# Minibinder mutations against a probable molybdenum cofactor guanylyltransferase

The target was the probable molybdenum cofactor guanylyltransferase from Nitratifractor sp.

Target sequence: MLANAVILAGGKSSRMGSDKALLPFGGYPTLAEYQYRRLSILFENVYISTKEDKFDFEAPLILDKEKSSSPLLAAASIFETIQDDFFLIAVDMPLLDIESIKKLLKLYREQPESAVYLFESAEGLEPTAAIYRQRCYKTLREQLRAGRHSMRECIAREPYHALQIESENAFLNTNYESEYVKALEIYANREL

Starting binder: MMTEEEEIRQLYRETMRQAIEAFREYLANKGDDEASYEEFSRLIEEARELSKEYQRLRREAARR

Predicted starting complex, target first:
Amino acid sequence: MLANAVILAGGKSSRMGSDKALLPFGGYPTLAEYQYRRLSILFENVYISTKEDKFDFEAPLILDKEKSSSPLLAAASIFETIQDDFFLIAVDMPLLDIESIKKLLKLYREQPESAVYLFESAEGLEPTAAIYRQRCYKTLREQLRAGRHSMRECIAREPYHALQIESENAFLNTNYESEYVKALEIYANREL
Amino acid sequence: MMTEEEEIRQLYRETMRQAIEAFREYLANKGDDEASYEEFSRLIEEARELSKEYQRLRREAARR
């Protein structure tokens, strides 16, 4: 049983002047709360990885005090705090459904020899929709010490298992307003 | 003839359409339209309440 999930919220987005983690979604005031509430059904512990405490709801935070916007640096902070395996999801990936996450959890339980379990889209591996075993921390630290910040390079150095799913737009990131509007439309069509 | 469930489904879809429209108005004003953003947020919350009611009615119908 994997007990821990982490929502990667980062800092304030420089695009469009608004923080994407704080846009309403799924009937919640923010994407961050949407992710927190829905993942709390599956995971005993749900954390938010963030550079600052900016949320208007109670949740455990993992503060990433590094200046750069590096997912690998954020992952290092997560490993140092949790010291266990965790599921990682980007806050701006709202369309990855719970049933798909359950498939990844099944793989994690049934294939214990892998260090990383993640989804693969037409664009490649999805490092921010993935389960990371604690053993990845050593590889991650070695890579950071070498000045390389690619999550995909880190994963390639580990035994990993990629899972493809049929869900269109499951990995859509809401980086731009057009993507966010598209996500709202898709979500609305799925709900009823 | 529409069931209560079908009426709620239609209201949900209309509420979401209105929410998206309000957000587009917010964007059209370069994010300088607090009223449109507040309307958007309110409609998103309202849509969630409709979805919860729909699912509750579906569960009650399935138990028979």
């Amino acid at each position: 049983m994997l007990a821990n999930a982490v929502i990667l919220a980062g800092g304030k987005s420089s695009r469009m002047g608004s923080d994407k983690a704080l846009l309403p979604f799924g009937g919640y005031p923010t994407l961050a709360e949407y992710q927190y509430r829905r993942l709390s059904i599956l995971f005993e512990n749900v954390y938010i990885s963030t550079k600052e405490d900016k949320f208007d709801f109670e949740a455990p935070l993992i503060l990433d005090k590094e200046k750069s916007s590096s997912p690998l640096l954020a992952a290092a902070s997560i490993f140092e705090t949790i010291q266990d395996d965790f599921f990682l999801i980007a806050v701006d990936m709202p369309l990855l459904d719970i049933e798909s996450i359950k498939k990844l959890l099944k793989l994690y339980r049934e294939q214990p020899e892998s260090a990383v379990y993640l989804f693969e889209s037409a664009e490649g591996l999805e490092p921010t929709a993935a389960i990371y075993r604690q053993r990845c921390y050593k590889t991650l630290r070695e890579q950071l010490r070498a000045g390389r910040h690619s999550m995909r390079e880190c994963i390639a150095r580990e035994p990993y298992h990629a899972l493809q799913i049929e869900s269109e737009n499951a990995f859509l990131n809401t980086n731009y307003e057009s993507e966010y509007v598209k996500a709202l439309e898709i979500y609305a069509n799925r709900e009823l | 003839m529409m069931t209560e469930e079908e009426e709620i489904r239609q209201l949900y879809r209309e509420t979401m359409r209105q929410a998206i429209e309000a957000f587009r108005e917010y964007l059209a004003n370069k994010g300088d339209d607090e009223a449109s953003y507040e309307e958007f947020s309110r409609l998103i919350e309202e849509a969630r309440e409709l979805s919860k009611e729909y699912q509750r009615l579906r569960r009650e119908a399935a138990r028979r």

Every structure and binding outcome here came from a computed prediction of the interface, not from measurement.

## Mutant 1: I20T, L27W

I20T and L27W changed helix 1 of the starting binder, which could not be placed reliably on the target and so had no known contacts. Predicted affinity worsened. The mutant could not be placed either, leaving no contacts to explain the drop.

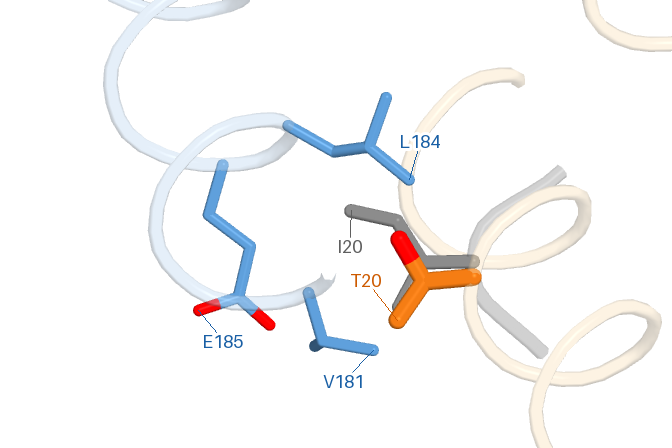
I20T near target V181, L184 and E185, with the old side chain gray, the new one orange and target residues blue. The close-ups each come from a single predicted structure, whose polar contacts are dashed; the discussion ignores those that don't recur across predictions.

## Mutant 2: F40Y, Y54N

F40Y added a hydroxyl and Y54N removed a ring, at helix 2 positions with no established partners. Binding after these mutations was predicted to be reduced. No dependable binding mode emerged, so the cause remained unclear.

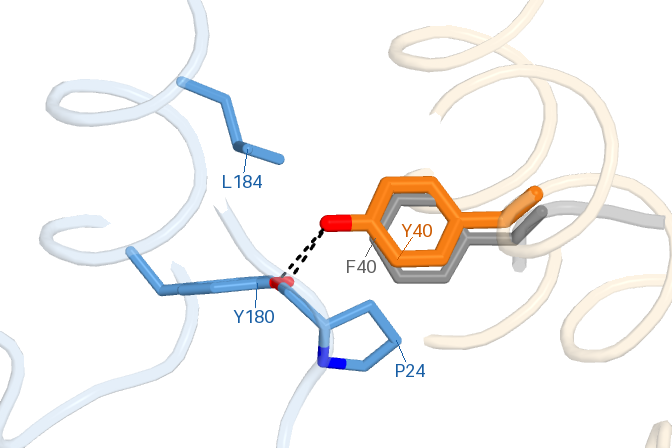
F40Y beside target P24, Y180 and L184.

## Mutant 3: Y37M, S41V

Y37M and S41V replaced two hydroxyl-bearing helix 2 residues, their contacts unknown, with nonpolar ones. The pair was neutral for predicted binding. The binder's placement stayed uncertain, and the starting design remained the current lead.

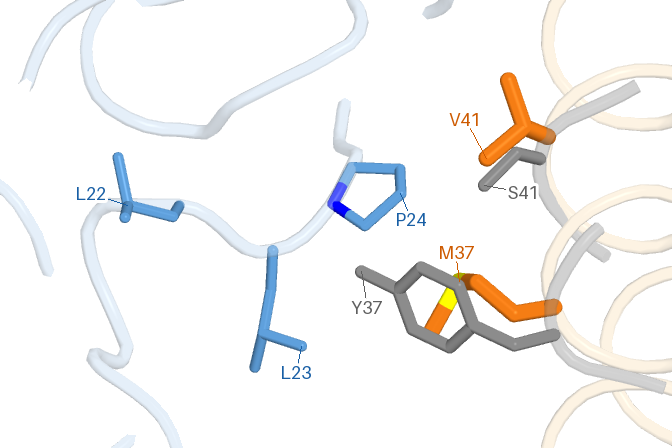
Y37M and S41V beside target L22, L23 and P24.

## Mutant 4: Y12I, F23V, F40W

Y12I and F23V shrank two helix 1 aromatics, while F40W enlarged one on helix 2; none had assigned contacts. Under these mutations, the modelled interface became weaker. Without a trustworthy pose, the loss had no structural explanation.

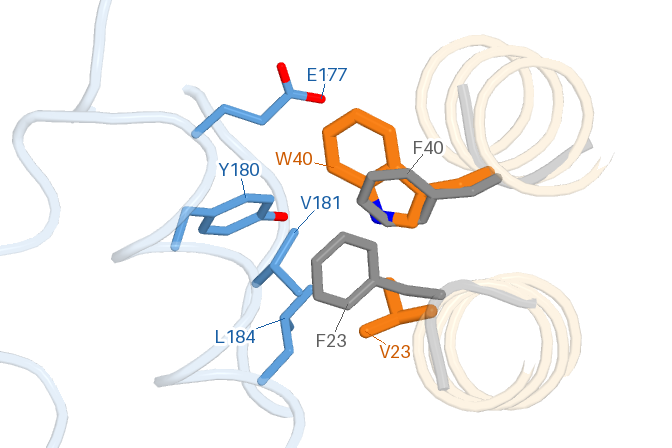
F40W and F23V near target E177, Y180, V181 and L184, with the old binder laid onto the new pose.

## Mutant 5: R9Q, S41E, S51D

R9Q on helix 1 and S41E and S51D on helix 2 made the binder more negative, again at positions without known partners. Once they were introduced, it was predicted to bind neither more tightly nor more weakly.

This mutant did adopt a defined pose. Binder Q9 lay against target L192 and binder D51 formed a salt bridge with target R190, while binder E41 found no lasting partner. The mutations were not kept.

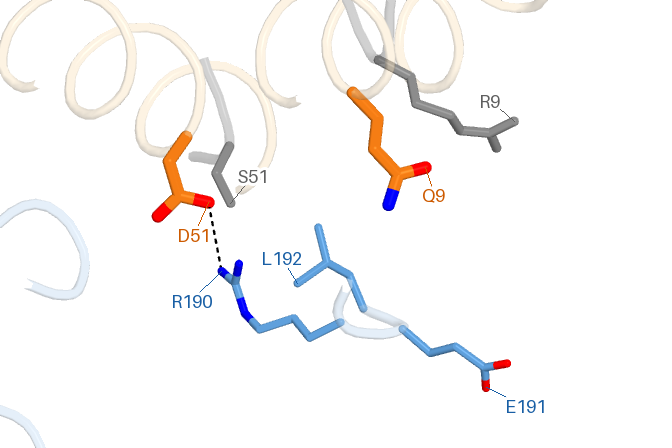
S51D and R9Q near target R190, E191 and L192.

## Mutant 6: R9K, R13K, I20T

R9K and R13K preserved positive charge on helix 1 and I20T added polarity; the old residues' contacts were undefined. Here the mutations lowered predicted binding. No reliable pose resulted. I20T had now appeared in two weaker mutants, hinting that position 20 preferred a hydrophobic residue, though it was never changed alone.

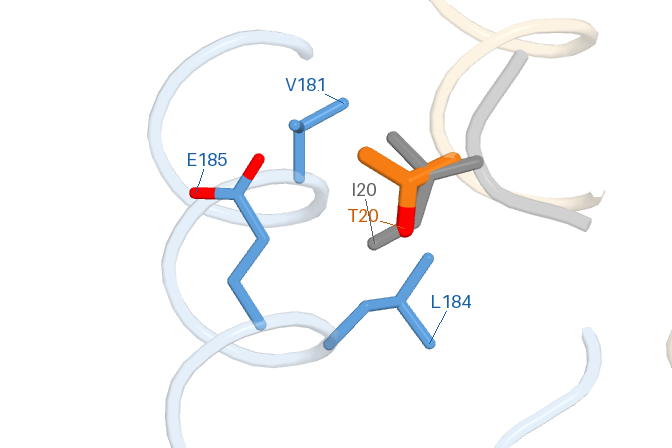
I20T alongside target V181, L184 and E185.

## Mutant 7: L27F, E45V

L27F put a ring on helix 1 and E45V removed a charge from helix 2 of the still unplaced starting design. Predicted affinity improved greatly, and this mutant became the current lead.

The binder now docked in a defined way, with its F27 against target M16 and E177 and its V45 against target P29. The ring plausibly suited the flexible, nonpolar methionine, while valine could cover the proline without burying a charge. Neither mutation could be credited alone.

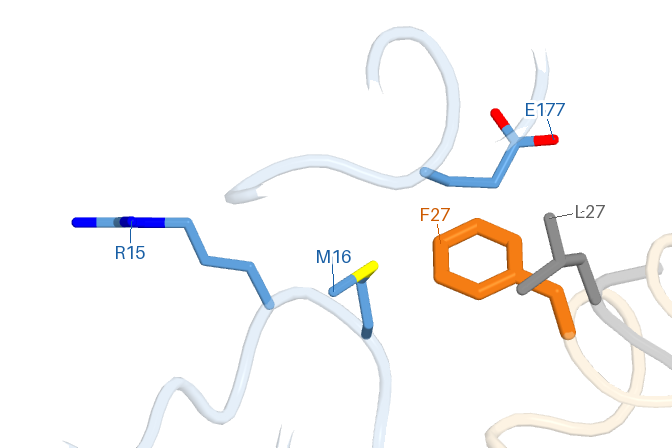
L27F near target R15, M16 and E177.

## Mutant 8: F23I, R24K

F23I and R24K altered neighbors on helix 1. Binder F23 had rested on target E177, Y180 and V181, while binder R24 grazed target E177, V181 and E185. Computed binding afterward was sharply reduced.

Binder K24 met target V181 and formed a salt bridge with target E185, but binder I23 only brushed target Y180, V181 and L184. Despite some gains elsewhere, contacts with target M16, L22 and P24 were lost. The ring at position 23 may have seated the binder across both the target's helix and its loop.

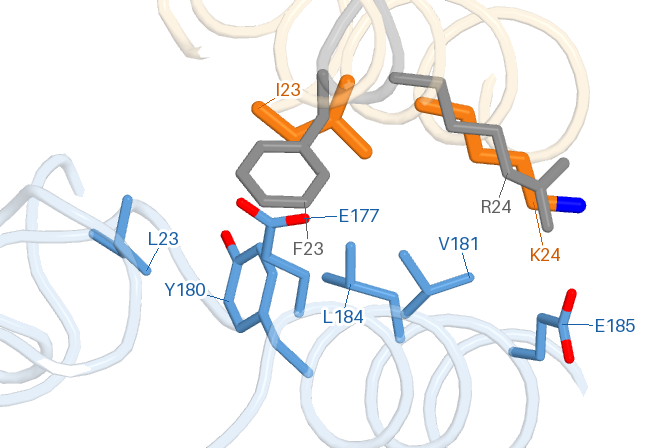
F23I and R24K near target E177, Y180, V181, L184 and E185.

## Mutant 9: M16L, G31Y, Y37W

The binder received M16L on helix 1, G31Y in its loop and Y37W on helix 2. Its M16 had touched target A188, its G31 had no stable partner, and its Y37 had covered target P24 and hydrogen-bonded to the target's L22 backbone. The combination was strongly unfavorable for predicted binding. The defined pose disappeared, so contacts could not show which mutation was responsible.

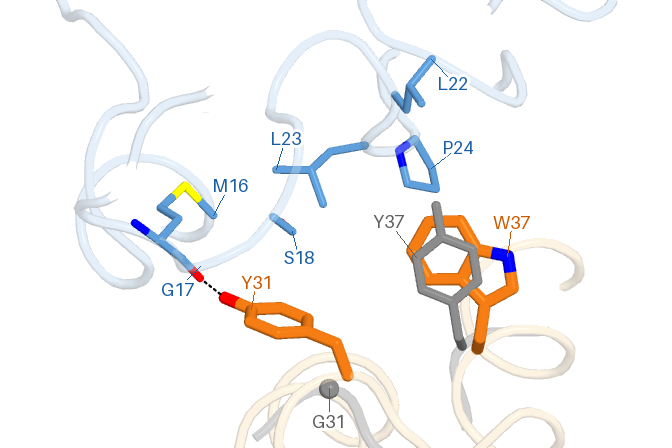
Y37W and G31Y near target M16, G17, S18, L22, L23 and P24.

## Mutant 10: R24N, F40W

R24N shortened a side chain that had only skimmed the target's helix, and F40W enlarged a ring nestled against target P24, Y180 and L184. Under these mutations, the predicted interface became much weaker.

Binder W40 contacted target L23, P24 and Y180, hydrogen-bonding to the last, while binder N24 scarcely reached target V181. Binder F27 lost target M16, which binder F23 picked up. The bulky indole may have shifted the binder's seating, although losing the arginine could also have mattered.

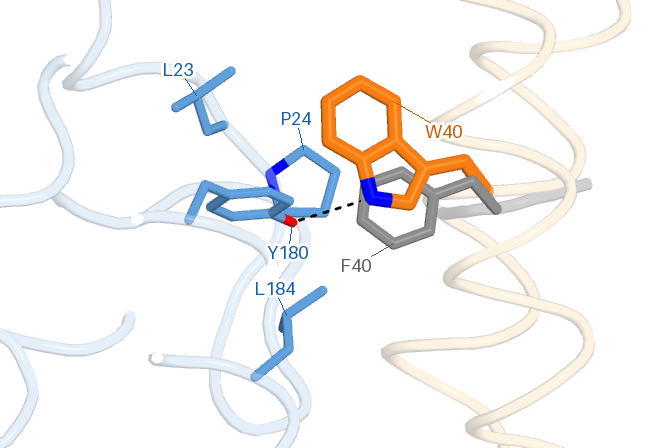
F40W among target L23, P24, Y180 and L184.

## Mutant 11: R13K, Y26I, Y37F

R13K, Y26I and Y37F trimmed three binder side chains. The arginine had lain on target L192, binder Y26 had grazed target G17 and S18, and binder Y37 had engaged target P24 and the L22 backbone. With the mutations introduced, the design became a weaker binder in the prediction.

Binder K13 kept target L192, but binder I26 had no steady partner. Binder F37 kept target P24 while lacking the hydroxyl that had reached target L22. A looser hold on the target's loop was a plausible cause.

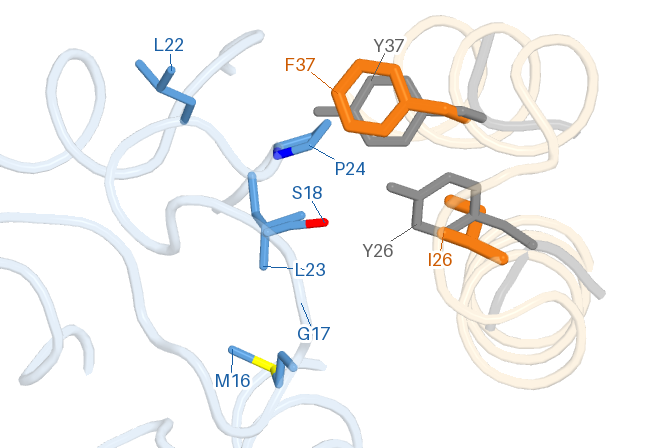
Y37F and Y26I near target G17, S18, L22 and P24.

## Mutant 12: Y12R, F23E

Y12R and F23E replaced two helix 1 aromatics with charged residues. Binder Y12 had covered target A188, E191 and L192, and binder F23 had covered target E177, Y180 and V181. Here the mutations lowered predicted binding severely.

No reliable pose remained. Charges probably suited these largely nonpolar contacts poorly, and binder E23 may also have been repelled by target E177.

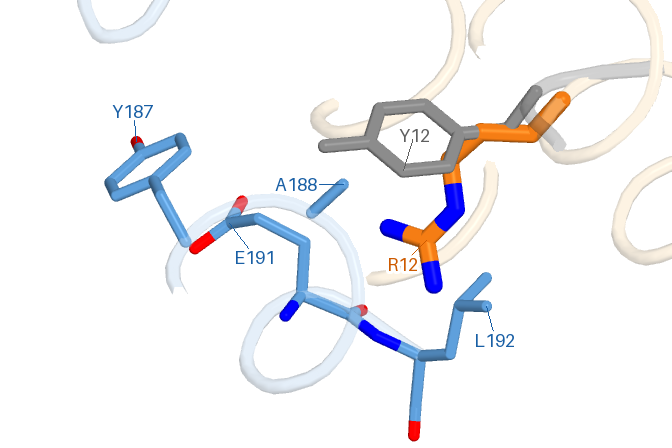
Y12R near target Y187, A188, E191 and L192, with the mutant laid onto the earlier design's pose.

## Mutant 13: R9Q, F27I, V45E

R9Q, F27I and V45E changed residues that had rested, respectively, on target L192, on target M16 and E177, and on target P29. Predicted affinity worsened greatly.

Binder Q9 kept target L192, binder I27 kept only target E177, and binder E45 left the proline and merely brushed target G27. Helix 2 also lost contacts with target L22 and F25. Restoring the charge at position 45 may have loosened that helix from the target's loop, though its effect was not isolated.

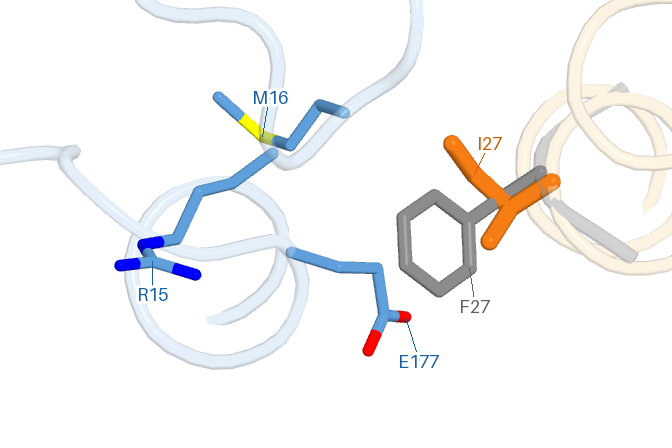
F27I near target R15, M16 and E177.

## Mutant 14: R9G, Y37W, F40H

R9G removed a side chain lying on target L192. Y37W changed the ring at target L22 and P24, and F40H the ring at target P24, Y180 and L184. Binding after these mutations was predicted to improve, and all three were carried forward into the current lead.

Binder W37 spread over target S18, L22, L23 and P24. Binder H40 retained target P24 and Y180 and added a hydrogen bond to that tyrosine, while binder G9 hardly reached target L192. Broader loop coverage and a compact hydrogen-bonding ring probably helped. Y37W had also been in the much weaker mutant 9, so its companions evidently mattered.

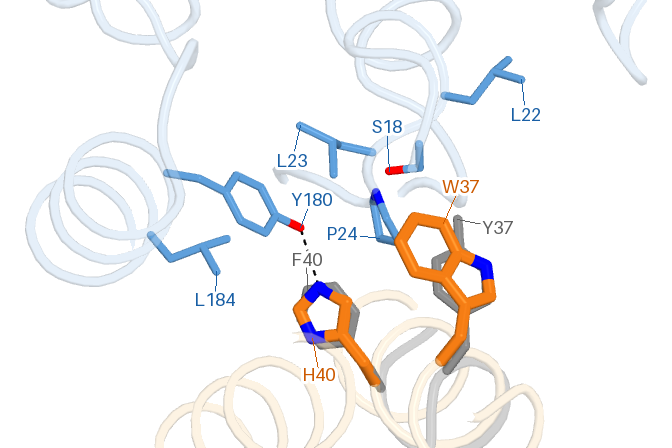
Y37W and F40H near target S18, L22, L23, P24, Y180 and L184.

## Mutant 15: R13F, Y26W, G31Y

R13F, Y26W and G31Y added aromatic bulk. Binder R13 had touched target L192, binder Y26 had hydrogen-bonded to the target's G17 backbone, and binder G31 had no regular contact. The set was unfavorable for predicted binding.

Binder F13 covered target A188, N189 and L192, binder W26 met target S18, and binder Y31 met target M16 and G17. However, the backbone hydrogen bond vanished and binder F27 lost target M16. The new tyrosine may have crowded that site or restricted the binder's loop, which would also fit mutant 9.

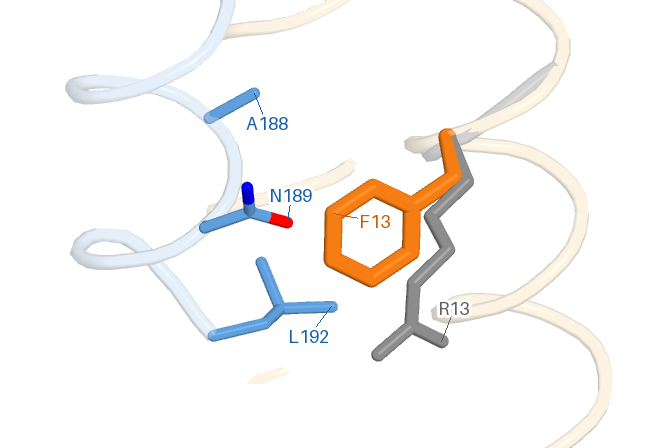
R13F beside target A188, N189 and L192.

## Mutant 16: Y26W, F27V, S41V

Y26W replaced the tyrosine bonded to target G17, F27V the ring on target M16 and E177, and S41V the serine on target P24. Under these mutations, the modelled interface became neither stronger nor weaker, and the current lead stayed.

Binder W26 only grazed target M16 and S18, binder V27 kept just target E177, and binder R24 lost its salt bridge to that glutamate. Binder V41 reached both target P24 and P29, and this extra nonpolar contact may have offset the losses.

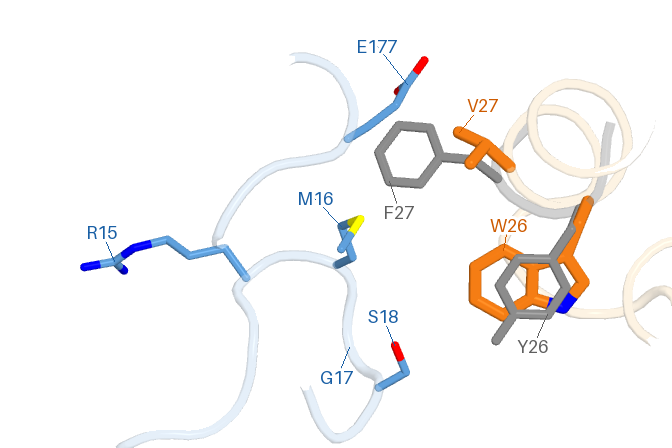
F27V and Y26W near target M16, G17, S18 and E177.

## What the target wants from a binder

The best design was mutant 14, carrying R9G, L27F, Y37W, F40H and E45V. It had a confidently modelled interface and was predicted to bind far better than the start.

Final binder: MMTEEEEIGQLYRETMRQAIEAFREYFANKGDDEASWEEHSRLIVEARELSKEYQRLRREAARR

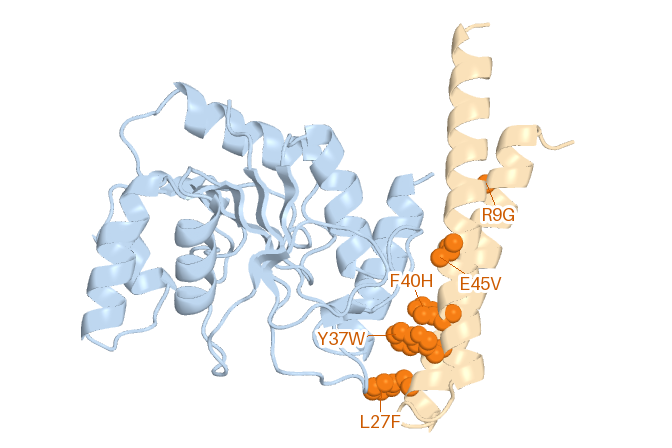
The whole final complex, with the target pale blue, the binder pale orange and side chains that differ from the start as orange spheres.

The predictions favored a binder that gripped both the target's M16–P29 region and its helix beginning around E177. Along that helix, they favored aromatics at binder positions 12 and 23, with nonpolar residues at 16 and 20. Binder R24 added a salt bridge to target E177, and a compact ring at binder position 40 linked target P24 and Y180.

On the loop side, the favored design had a broad aromatic at position 37, valine at 45 against target P29, and tyrosine at 26 bonded to the target's backbone. Phenylalanine at 27 reached target M16, although valine was tolerated there alongside Y26W and S41V.

The predictions disfavored mutants with charges at binder positions 12, 23 or 45, a smaller aliphatic residue at 23, threonine at 20, tyrosine at 31 or tryptophan at 40. Every mutant combined several mutations, so these preferences for individual positions remained inferences.